Recognition of an HTH IclR-Type Domain by a Designed Minibinder

The target is an HTH iclR-type domain-containing protein from a Gammaproteobacteria bacterium, and the sequence shown may be one domain of it. Domains of this type are best known as the DNA-binding parts of bacterial transcription regulators.

Target sequence: MSINEMNKKYNSIEKCLYILSCFSTENSSMSLDEISEKTNFNITTTYRNLQTLIDFGYISRRMDRKYCIGPSFVYLSAVANKDLELSQV
Starting minibinder, 94 residues: EILLFDAYGVTIEFYDEDEYNPVYFLRSGGRDYEAFLFNDIKGEVWLMIIDDDDDTAYKMKIPESLLDKNRQVTEEDFYRQVAILLRKIRKLRQ

The two are predicted to dock like this:
Amino acid sequence: MSINEMNKKYNSIEKCLYILSCFSTENSSMSLDEISEKTNFNITTTYRNLQTLIDFGYISRRMDRKYCIGPSFVYLSAVANKDLELSQV
Amino acid sequence: EILLFDAYGVTIEFYDEDEYNPVYFLRSGGRDYEAFLFNDIKGEVWLMIIDDDDDTAYKMKIPESLLDKNRQVTEEDFYRQVAILLRKIRKLRQ
Repeated sequence: MSINEMNKKYNSIEKCLYILSCFSTENSSMSLDEISEKTNFNITTTYRNLQTLIDFGYISRRMDRKYCIGPSFVYLSAVANKDLELSQV
Repeated sequence: EILLFDAYGVTIEFYDEDEYNPVYFLRSGGRDYEAFLFNDIKGEVWLMIIDDDDDTAYKMKIPESLLDKNRQVTEEDFYRQVAILLRKIRKLRQ
């Protein structure tokens, strides 16, 4: 399956994962327009997927209306580390 | 149920009570809408209304005079801006 076919027929889970992948230590917060531009999802699609991510705590909306990675990942990281001892390498 | 805006024919179905950035779910003219504020790349504040029936996005810049030092809008001014934009949307449909 080509990347173009995935872009044209992404399900909501795939779109949410793609949005999350745009965040980094260099770009830790972005506006709605910035995320829409970076993902090439239209503004409505971007908004709807961000609302879902917010509902699950994977994204937080800041007081300045920028989006950033949410607190659920702190918890999930702790869960993963409890069962995985990769930090001992 | 939610009170109607008599002059604009708007019913507020409910809203997501975010402390600073609520999202309002509205019904007007037999259609469902979502209304919220967002900032563009330049930091300008906009009102977005999305038509939930066809996903069309409409936006209108919030006048700087309505923004406080934290770039927030009072609930009363937000409602007024929503009414203005919904009126424009309804005219486009005629």

All the structures and outcomes described here were computed by models; none was measured in an experiment.

The target site was mixed in character. Its helices supplied a greasy patch, including Leu32, Ile43, Tyr47, Leu50 and Ile54, alongside the charged residues Asp33, Glu34, Glu37, Arg48 and Asp55. Its strands added Arg61, Arg65 and Tyr67, and its loops Ser31, Met63 and Asp64.

The starting binder met this surface mainly with its fourth strand. Binder Glu34 hydrogen-bonded to target Tyr47 and formed a salt bridge with target Arg48, which binder Asp52 and Asp55 also engaged. Binder Phe36 and Phe38 covered target Leu32, with Phe36 also reaching Tyr47. Binder Asn39, Arg71 and Gln72 made hydrogen bonds around target Arg65. Each trial below was built on the template, meaning the best design up to that point.

Trial 1. The mutation was p.Tyr20Ala, in a binder loop. Tyr20 had no steady contact with the target. One would expect the p.Tyr20Ala variant, compared with the template, to bind the target more tightly, and it became the new template. In the model, Ala20 lay against target Met63, and the side chain of neighboring binder Asn21 gained a hydrogen bond to the backbone of Met63. The smaller residue may have let this loop approach the target more closely.

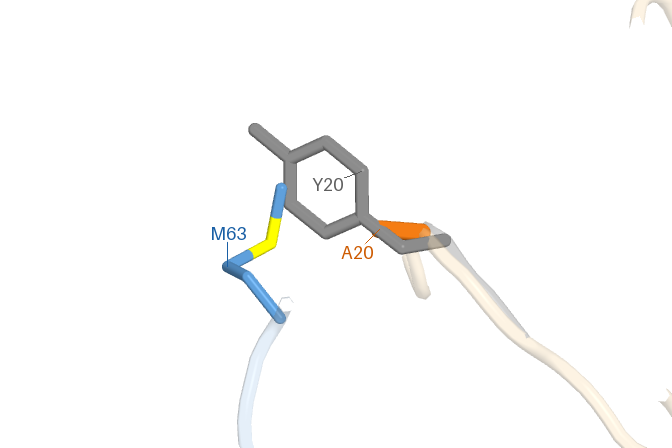
Close-up of p.Tyr20Ala near target Met63, with the old side chain in gray, the new one in orange and the target in blue. Only one of the repeated predictions is pictured each time, with dashes for its possible hydrogen bonds; some don't hold up in repeat predictions, and the text doesn't count them.

Trial 2. The mutations were p.Phe36Leu and p.Phe38Lys, both on the fourth strand. Phe36 contacted target Leu32 and Tyr47, and Phe38 contacted Leu32. The paired substitution was predicted to reduce affinity for the target greatly, so the template was kept. The model could not place the variant reliably, so its new contacts are unknown. A charged lysine is probably a poor replacement for an aromatic ring beside Leu32, but the two changes were not separated.

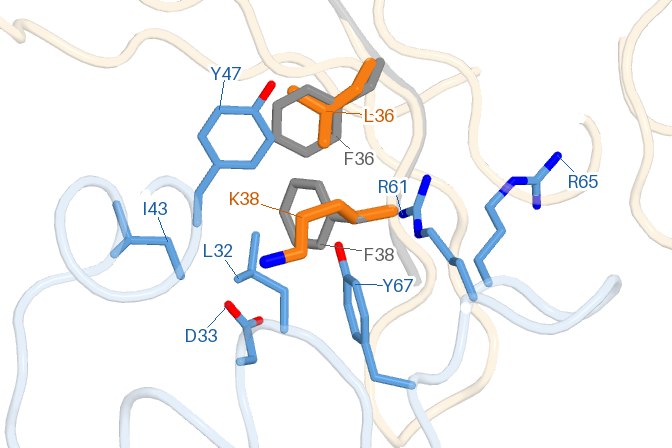
Close-up of p.Phe36Leu and p.Phe38Lys, laid onto the earlier design's pose, near target Leu32, Ile43 and Tyr47.

Trial 3. Four mutations were made together: p.Phe36Tyr, p.Ile41Val, p.Asp52Glu and p.Arg71Glu. Phe36 touched target Leu32 and Tyr47, Ile41 touched Glu34, Asp52 formed a salt bridge with Arg48, and the backbone of Arg71 hydrogen-bonded to Arg65. For this combination, predicted binding to the target was far lower, and the template stayed in place. No dependable pose was obtained. Three of the changes kept the general character of the side chain while p.Arg71Glu reversed a charge, but nothing in the contacts shows which one mattered.

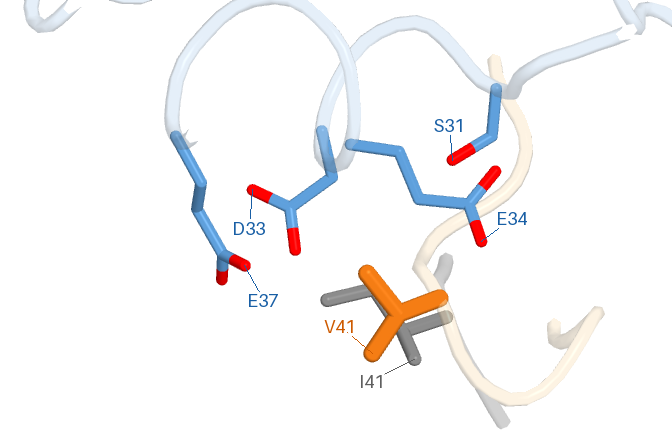
Close-up of p.Ile41Val near target Ser31, Asp33, Glu34 and Glu37.

Trial 4. The mutations were p.Phe38Tyr, on the fourth strand, and p.Arg71Trp, in a loop. Phe38 lay against target Leu32, and the backbone of Arg71 hydrogen-bonded to target Arg65. Together, the model suggested, they left binding to the target about unchanged, and the template was retained. Tyr38 still covered Leu32; Trp71 kept the backbone hydrogen bond and added contact with target Asp64. Elsewhere, binder Met48 lost its contact with Ile43, and Asn21 and Gln72 lost hydrogen bonds to the backbone of Met63. Gains and losses may have roughly cancelled.

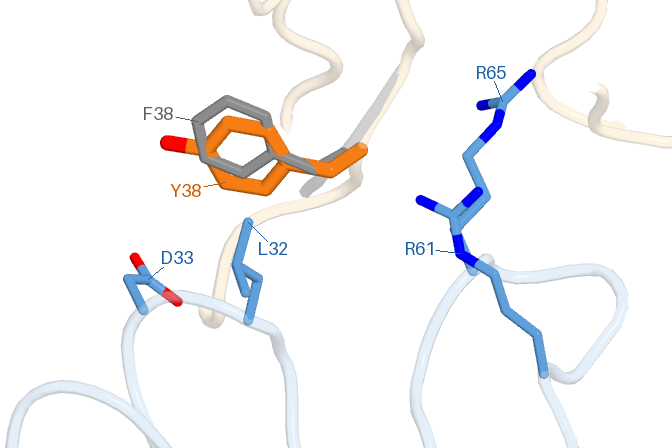
Close-up of p.Phe38Tyr near target Leu32, Asp33, Arg61 and Arg65.

Trial 5. The mutations were p.Glu34Lys, p.Phe36Gln, p.Leu37Ile and p.Met48Trp. Glu34 bonded to target Tyr47 and paired with Arg48; Phe36 covered Leu32 and Tyr47; Leu37 lay on Arg65 and made a backbone hydrogen bond to Arg61; Met48 touched Ile43. The predicted interaction between the target and this variant suffered severely, and the template did not change. The new side chains could not be placed with confidence. Lys34 would set a positive charge near target Arg48, a likely source of repulsion, though the other three changes may have contributed.

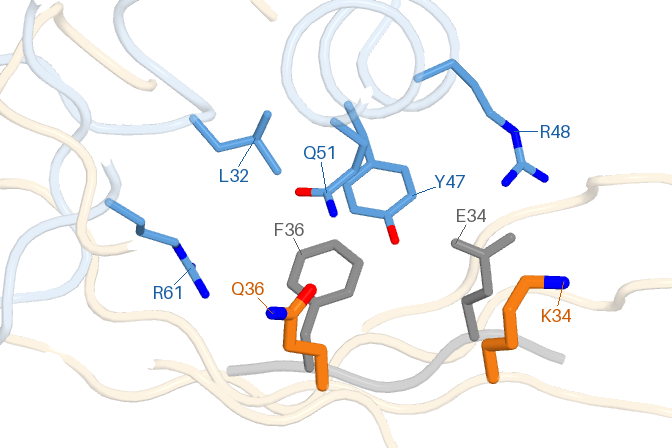
Close-up of p.Glu34Lys and p.Phe36Gln, laid onto the earlier design's pose, near target Leu32, Tyr47 and Arg48.

Trial 6. The mutations were p.Glu34Ala and p.Leu37Tyr, on the same strand. Glu34 held target Tyr47 and Arg48, while Leu37 lay on Arg65 and bonded through its backbone to Arg61. On this prediction, the pair would make binding much weaker, and the template was carried on unaltered. The model offered no reliable pose. Alanine has no charge with which to answer Arg48, which may be part of the cause; the share due to Tyr37 cannot be told.

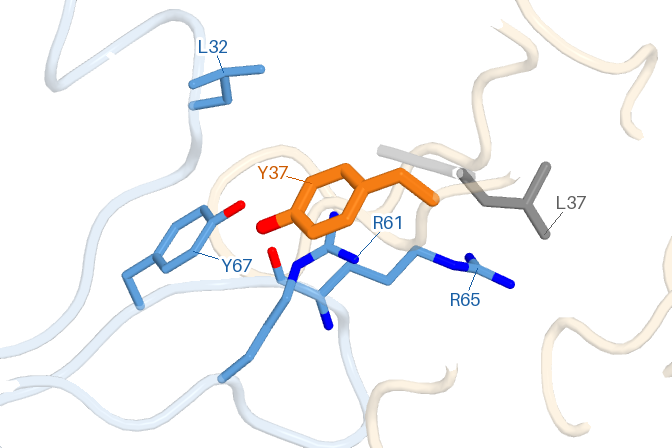
Close-up of p.Leu37Tyr, laid onto the earlier design's pose, near target Leu32, Arg61, Arg65 and Tyr67.

Trial 7. The single mutation was p.Val23Leu, on the third strand. Val23 lay against target Tyr47. One would expect the p.Val23Leu variant, compared with the template, to bind the target more weakly, so the template was kept. Leu23 still touched Tyr47, and no other contact changed. The contacts therefore do not explain the result.

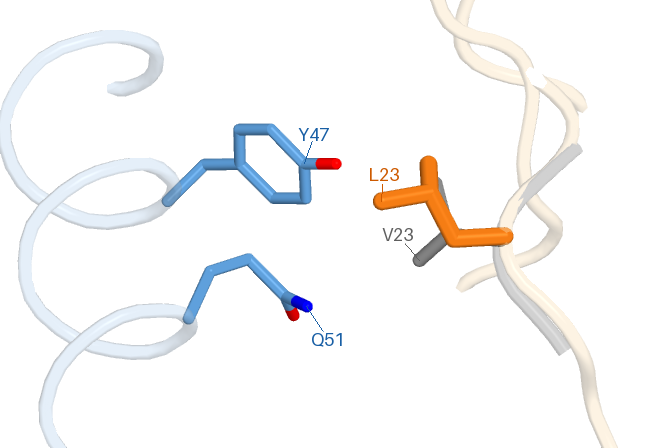
Close-up of p.Val23Leu near target Tyr47 and Gln51.

Trial 8. The mutations were p.Val23Gln, on the third strand, and p.Asp55Ser, on the sixth. Val23 touched target Tyr47; Asp55 contacted Thr44, with a backbone hydrogen bond, and formed a salt bridge with Arg48. The double substitution was predicted to reduce affinity for the target sharply, and the template stood. The variant's contacts could not be resolved. Serine carries no charge to pair with Arg48, a plausible contribution, but p.Val23Gln was present too.

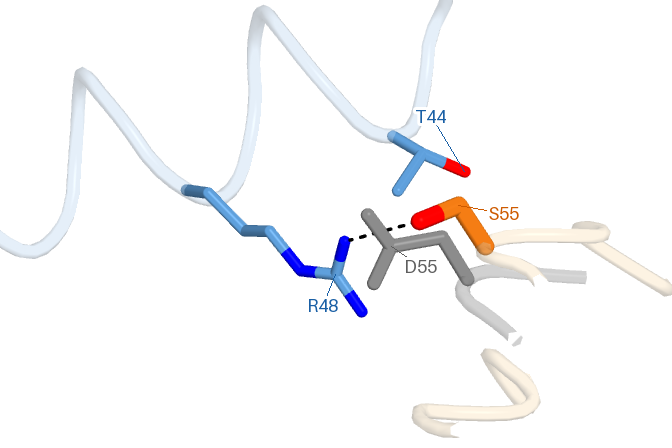
Close-up of p.Asp55Ser near target Thr44 and Arg48.

Trial 9. The mutations were p.Asn21Phe, p.Val23Thr, p.Phe36Trp and p.Leu37Tyr. Asn21 hydrogen-bonded to target Arg61, Arg65 and the backbone of Met63; Val23 touched Tyr47; Phe36 covered Leu32 and Tyr47; Leu37 lay on Arg65 and bonded through its backbone to Arg61. For this set, predicted binding to the target was far lower, and the template remained. Its pose was not trustworthy. The side chain of Phe21 cannot make the hydrogen bonds that asparagine's did, one possible reason among four changes.

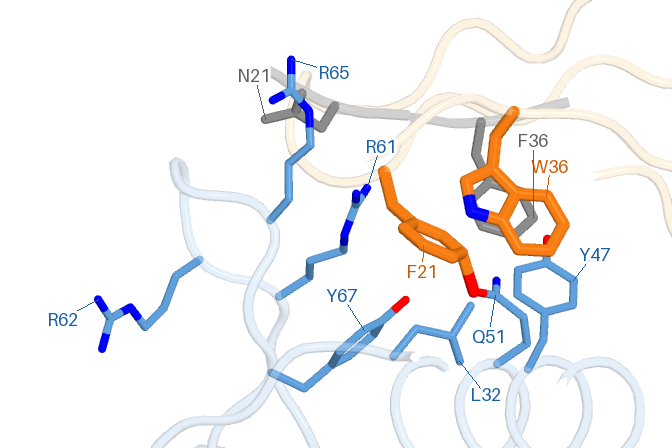
Close-up of p.Asn21Phe and p.Phe36Trp near target Leu32, Tyr47, Arg61 and Arg65.

Trial 10. The mutations were p.Phe36Ile, on the fourth strand, and p.Arg71Gly, in a loop. Phe36 touched target Leu32 and Tyr47, and the backbone of Arg71 hydrogen-bonded to Arg65. The pair was predicted to strengthen binding to the target, and both changes entered the template. Ile36 kept Tyr47 but not Leu32, and Gly71 kept its backbone hydrogen bond. Around them, binder Phe38 reached Ile43, Ile41 reached Asp33, and Met48 reached Tyr47. The smaller Ile36 may have given these neighbors room, although the trial did not separate the two mutations.

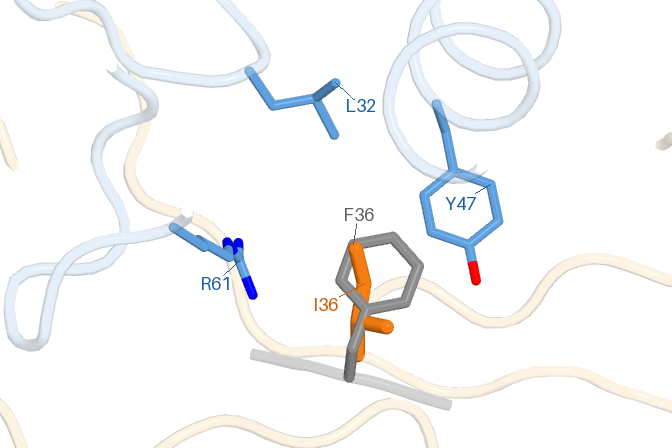
Close-up of p.Phe36Ile near target Leu32, Tyr47 and Arg61.

Trial 11. The single mutation was p.Asn39Asp, on the fourth strand. Asn39 made a backbone hydrogen bond to target Ser31 and a side-chain hydrogen bond to Arg65. The predicted interaction between the target and the p.Asn39Asp variant was essentially unaffected, and the template kept Asn39. Asp39 retained the bond to Ser31 and formed a salt bridge with Arg65, as its negative charge would allow. Binder Ile41 and Val45 also gained contacts, but Asn21 lost two hydrogen bonds and Val23 lost Tyr47, which may have offset the gain.

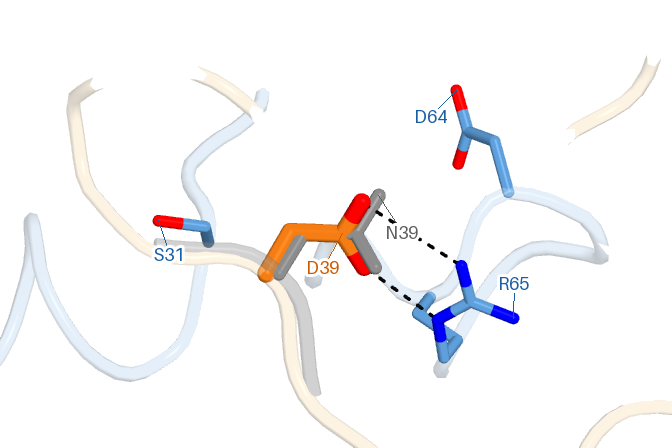
Close-up of p.Asn39Asp near target Ser31, Asp64 and Arg65.

Trial 12. The mutations were p.Ala20Leu, p.Ile36Ala, p.Asp40Lys and p.Val45Ala. Ala20 lay on target Met63 and Ile36 on Tyr47; Asp40 had only slight contact with Ser31 and Asp33, as did Val45 with Arg65. On this prediction, the combination would make binding much weaker, and the template was not altered. No dependable contacts could be drawn from the model. Alanine at position 36 offers Tyr47 less greasy surface, a possible factor that this trial cannot isolate.

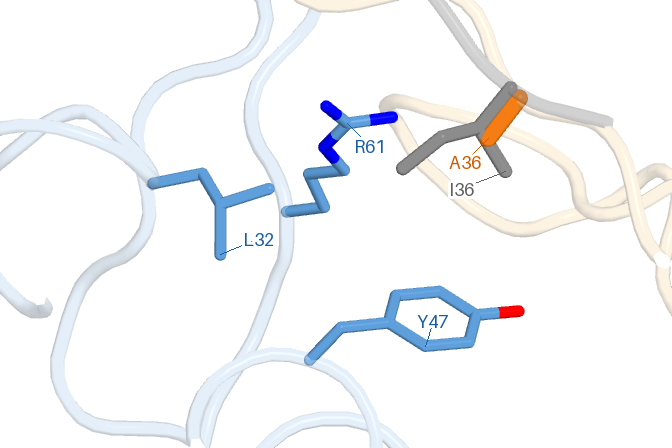
Close-up of p.Ile36Ala, laid onto the earlier design's pose, near target Leu32, Tyr47 and Arg61.

Trial 13. The mutations were p.Glu17Lys, p.Asn39Asp, p.Ile41Val and p.Asp52Pro. Glu17 had no steady contact; Asn39 bonded to target Ser31 and Arg65; Ile41 touched Asp33 and Glu34; Asp52 formed a salt bridge with Arg48. One would expect this variant, compared with the template, to bind the target more tightly, and all four changes were carried forward. Asp39 formed a salt bridge with Arg65, Val41 added contact with Glu37 and a backbone hydrogen bond to Asp33, and Val45 reached Arg65. Pro52 gave up the salt bridge, while Leu37 and Gln72 lost contacts with Arg65. The opposite charges of Asp39 and Arg65 may have helped, but p.Asn39Asp alone had made no clear difference, so the gain belongs to the group.

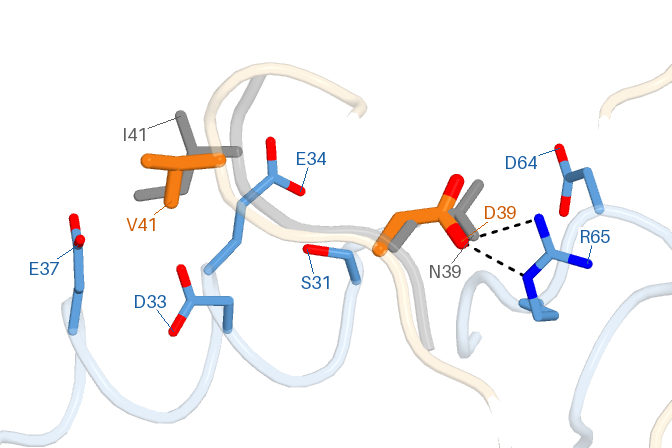
Close-up of p.Asn39Asp and p.Ile41Val near target Ser31, Asp33, Glu37 and Arg65.

Trial 14. The single mutation was p.Asp32Arg, on the fourth strand. Asp32 had no steady contact with the target. The substitution was predicted to be about neutral with respect to affinity, and the template kept Asp32. Arg32 made no steady contact either, which fits the small effect of even a reversed charge.

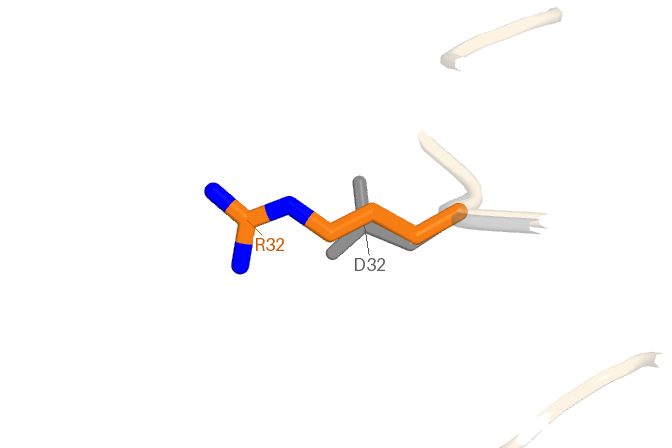
Close-up of p.Asp32Arg, with no target residue close enough to be drawn.

Trial 15. The single mutation was p.Asn21Gln, in a loop. Asn21 hydrogen-bonded to target Arg61 through its backbone, and to Arg65 and the backbone of Met63 through its side chain. For p.Asn21Gln, predicted binding to the target was lower, and the template kept Asn21. Gln21 held the bond to Met63 and touched Arg61 and Arg65, but the hydrogen bonds to those arginines were gone, and binder Met48 lost Tyr47. The longer side chain probably fits this spot less well.

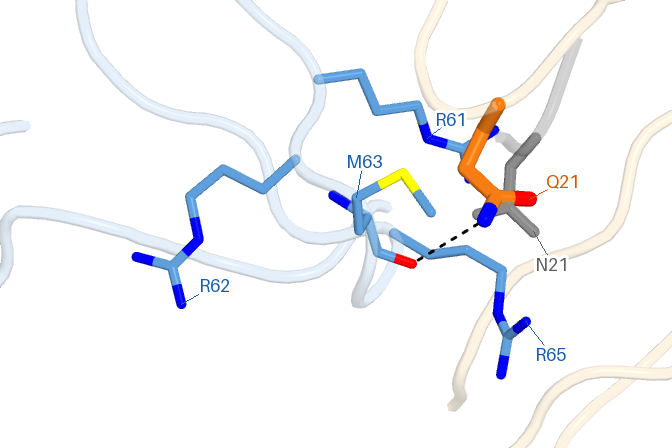
Close-up of p.Asn21Gln near target Arg61, Met63 and Arg65.

Trial 16. The mutations were p.Pro22Gly and p.Arg27Lys, on the third strand. Neither Pro22 nor Arg27 had steady contact with the target. Together they were predicted to strengthen binding to the target, and both joined the template. Gly22 came only slightly into contact with Arg61, and Lys27 touched nothing. Binder Asn21 moved its contacts to Gln51 and Ile54, losing its hydrogen bonds to Arg65 and the Met63 backbone, while Ala20 lost Met63. Binder Asp18 also came near target Asp55, an unfavorable pairing of like charges. Glycine, lacking a side chain, may have freed the loop to shift, but the two mutations were not tested apart.

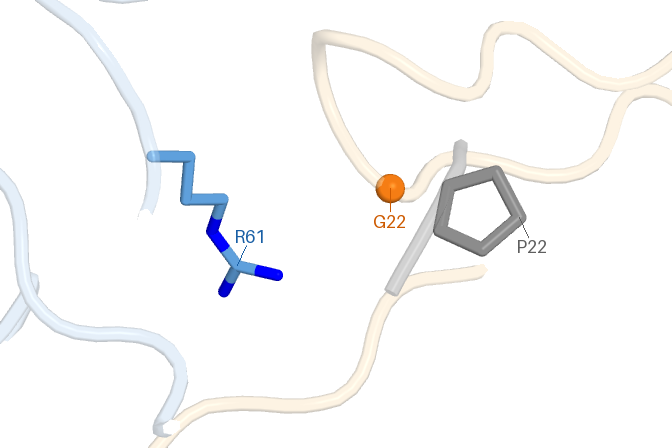
Close-up of p.Pro22Gly near target Arg61.

The design from Trial 16 was the overall best, predicted to bind far better than the starting one, with a confidently modelled interface.

Final minibinder: EILLFDAYGVTIEFYDKDEANGVYFLKSGGRDYEAILFDDVKGEVWLMIIDPDDDTAYKMKIPESLLDKNGQVTEEDFYRQVAILLRKIRKLRQ

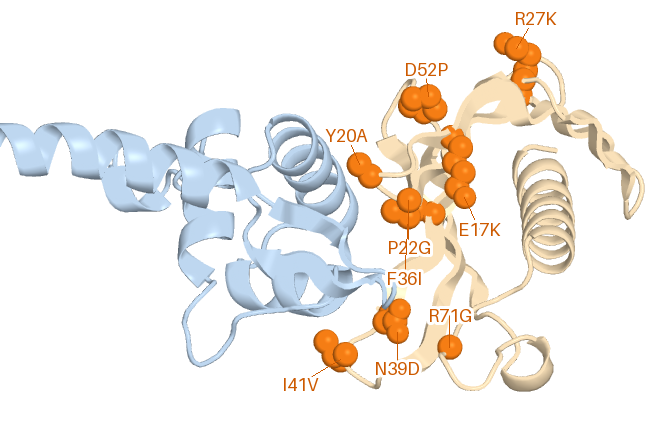
The whole final complex, with the target in pale blue, the binder in pale orange and the side chains that differ from the start as orange spheres.

What this target wants, on these predictions, is a fourth strand that matches its mixture of grease and charge. At binder position 36, the predictions favor isoleucine against target Tyr47; leucine, tyrosine, glutamine, tryptophan and alanine all appeared in much weaker variants, though always with other changes. Position 38 favors an aromatic residue over target Leu32, with phenylalanine and tyrosine both tolerated and lysine suspect. Leucine is the safe choice at 37, since isoleucine and tyrosine appeared only in failing combinations.

Target Arg48 calls for negative charge. Glu34 and Asp55 supply it in the final model, and variants that removed either were predicted to be much weaker, again in company. Asp52 proved dispensable within a favorable group. Aspartate at 39 can pair with target Arg65, but on its own brought no clear predicted gain.

At the loop, the predictions favor small alanine at 20 and asparagine at 21, where glutamine alone was worse. Valine at 23 is best left, since even leucine was predicted to weaken binding. Position 71 engages Arg65 through its backbone, so glycine serves; glutamate appeared only in a much weaker combination. Position 41 accepts valine in one group but not another, so its context matters. Position 32, which faces no target residue, offers little to gain. The closeness of binder Asp18 to target Asp55 remains an untested weakness.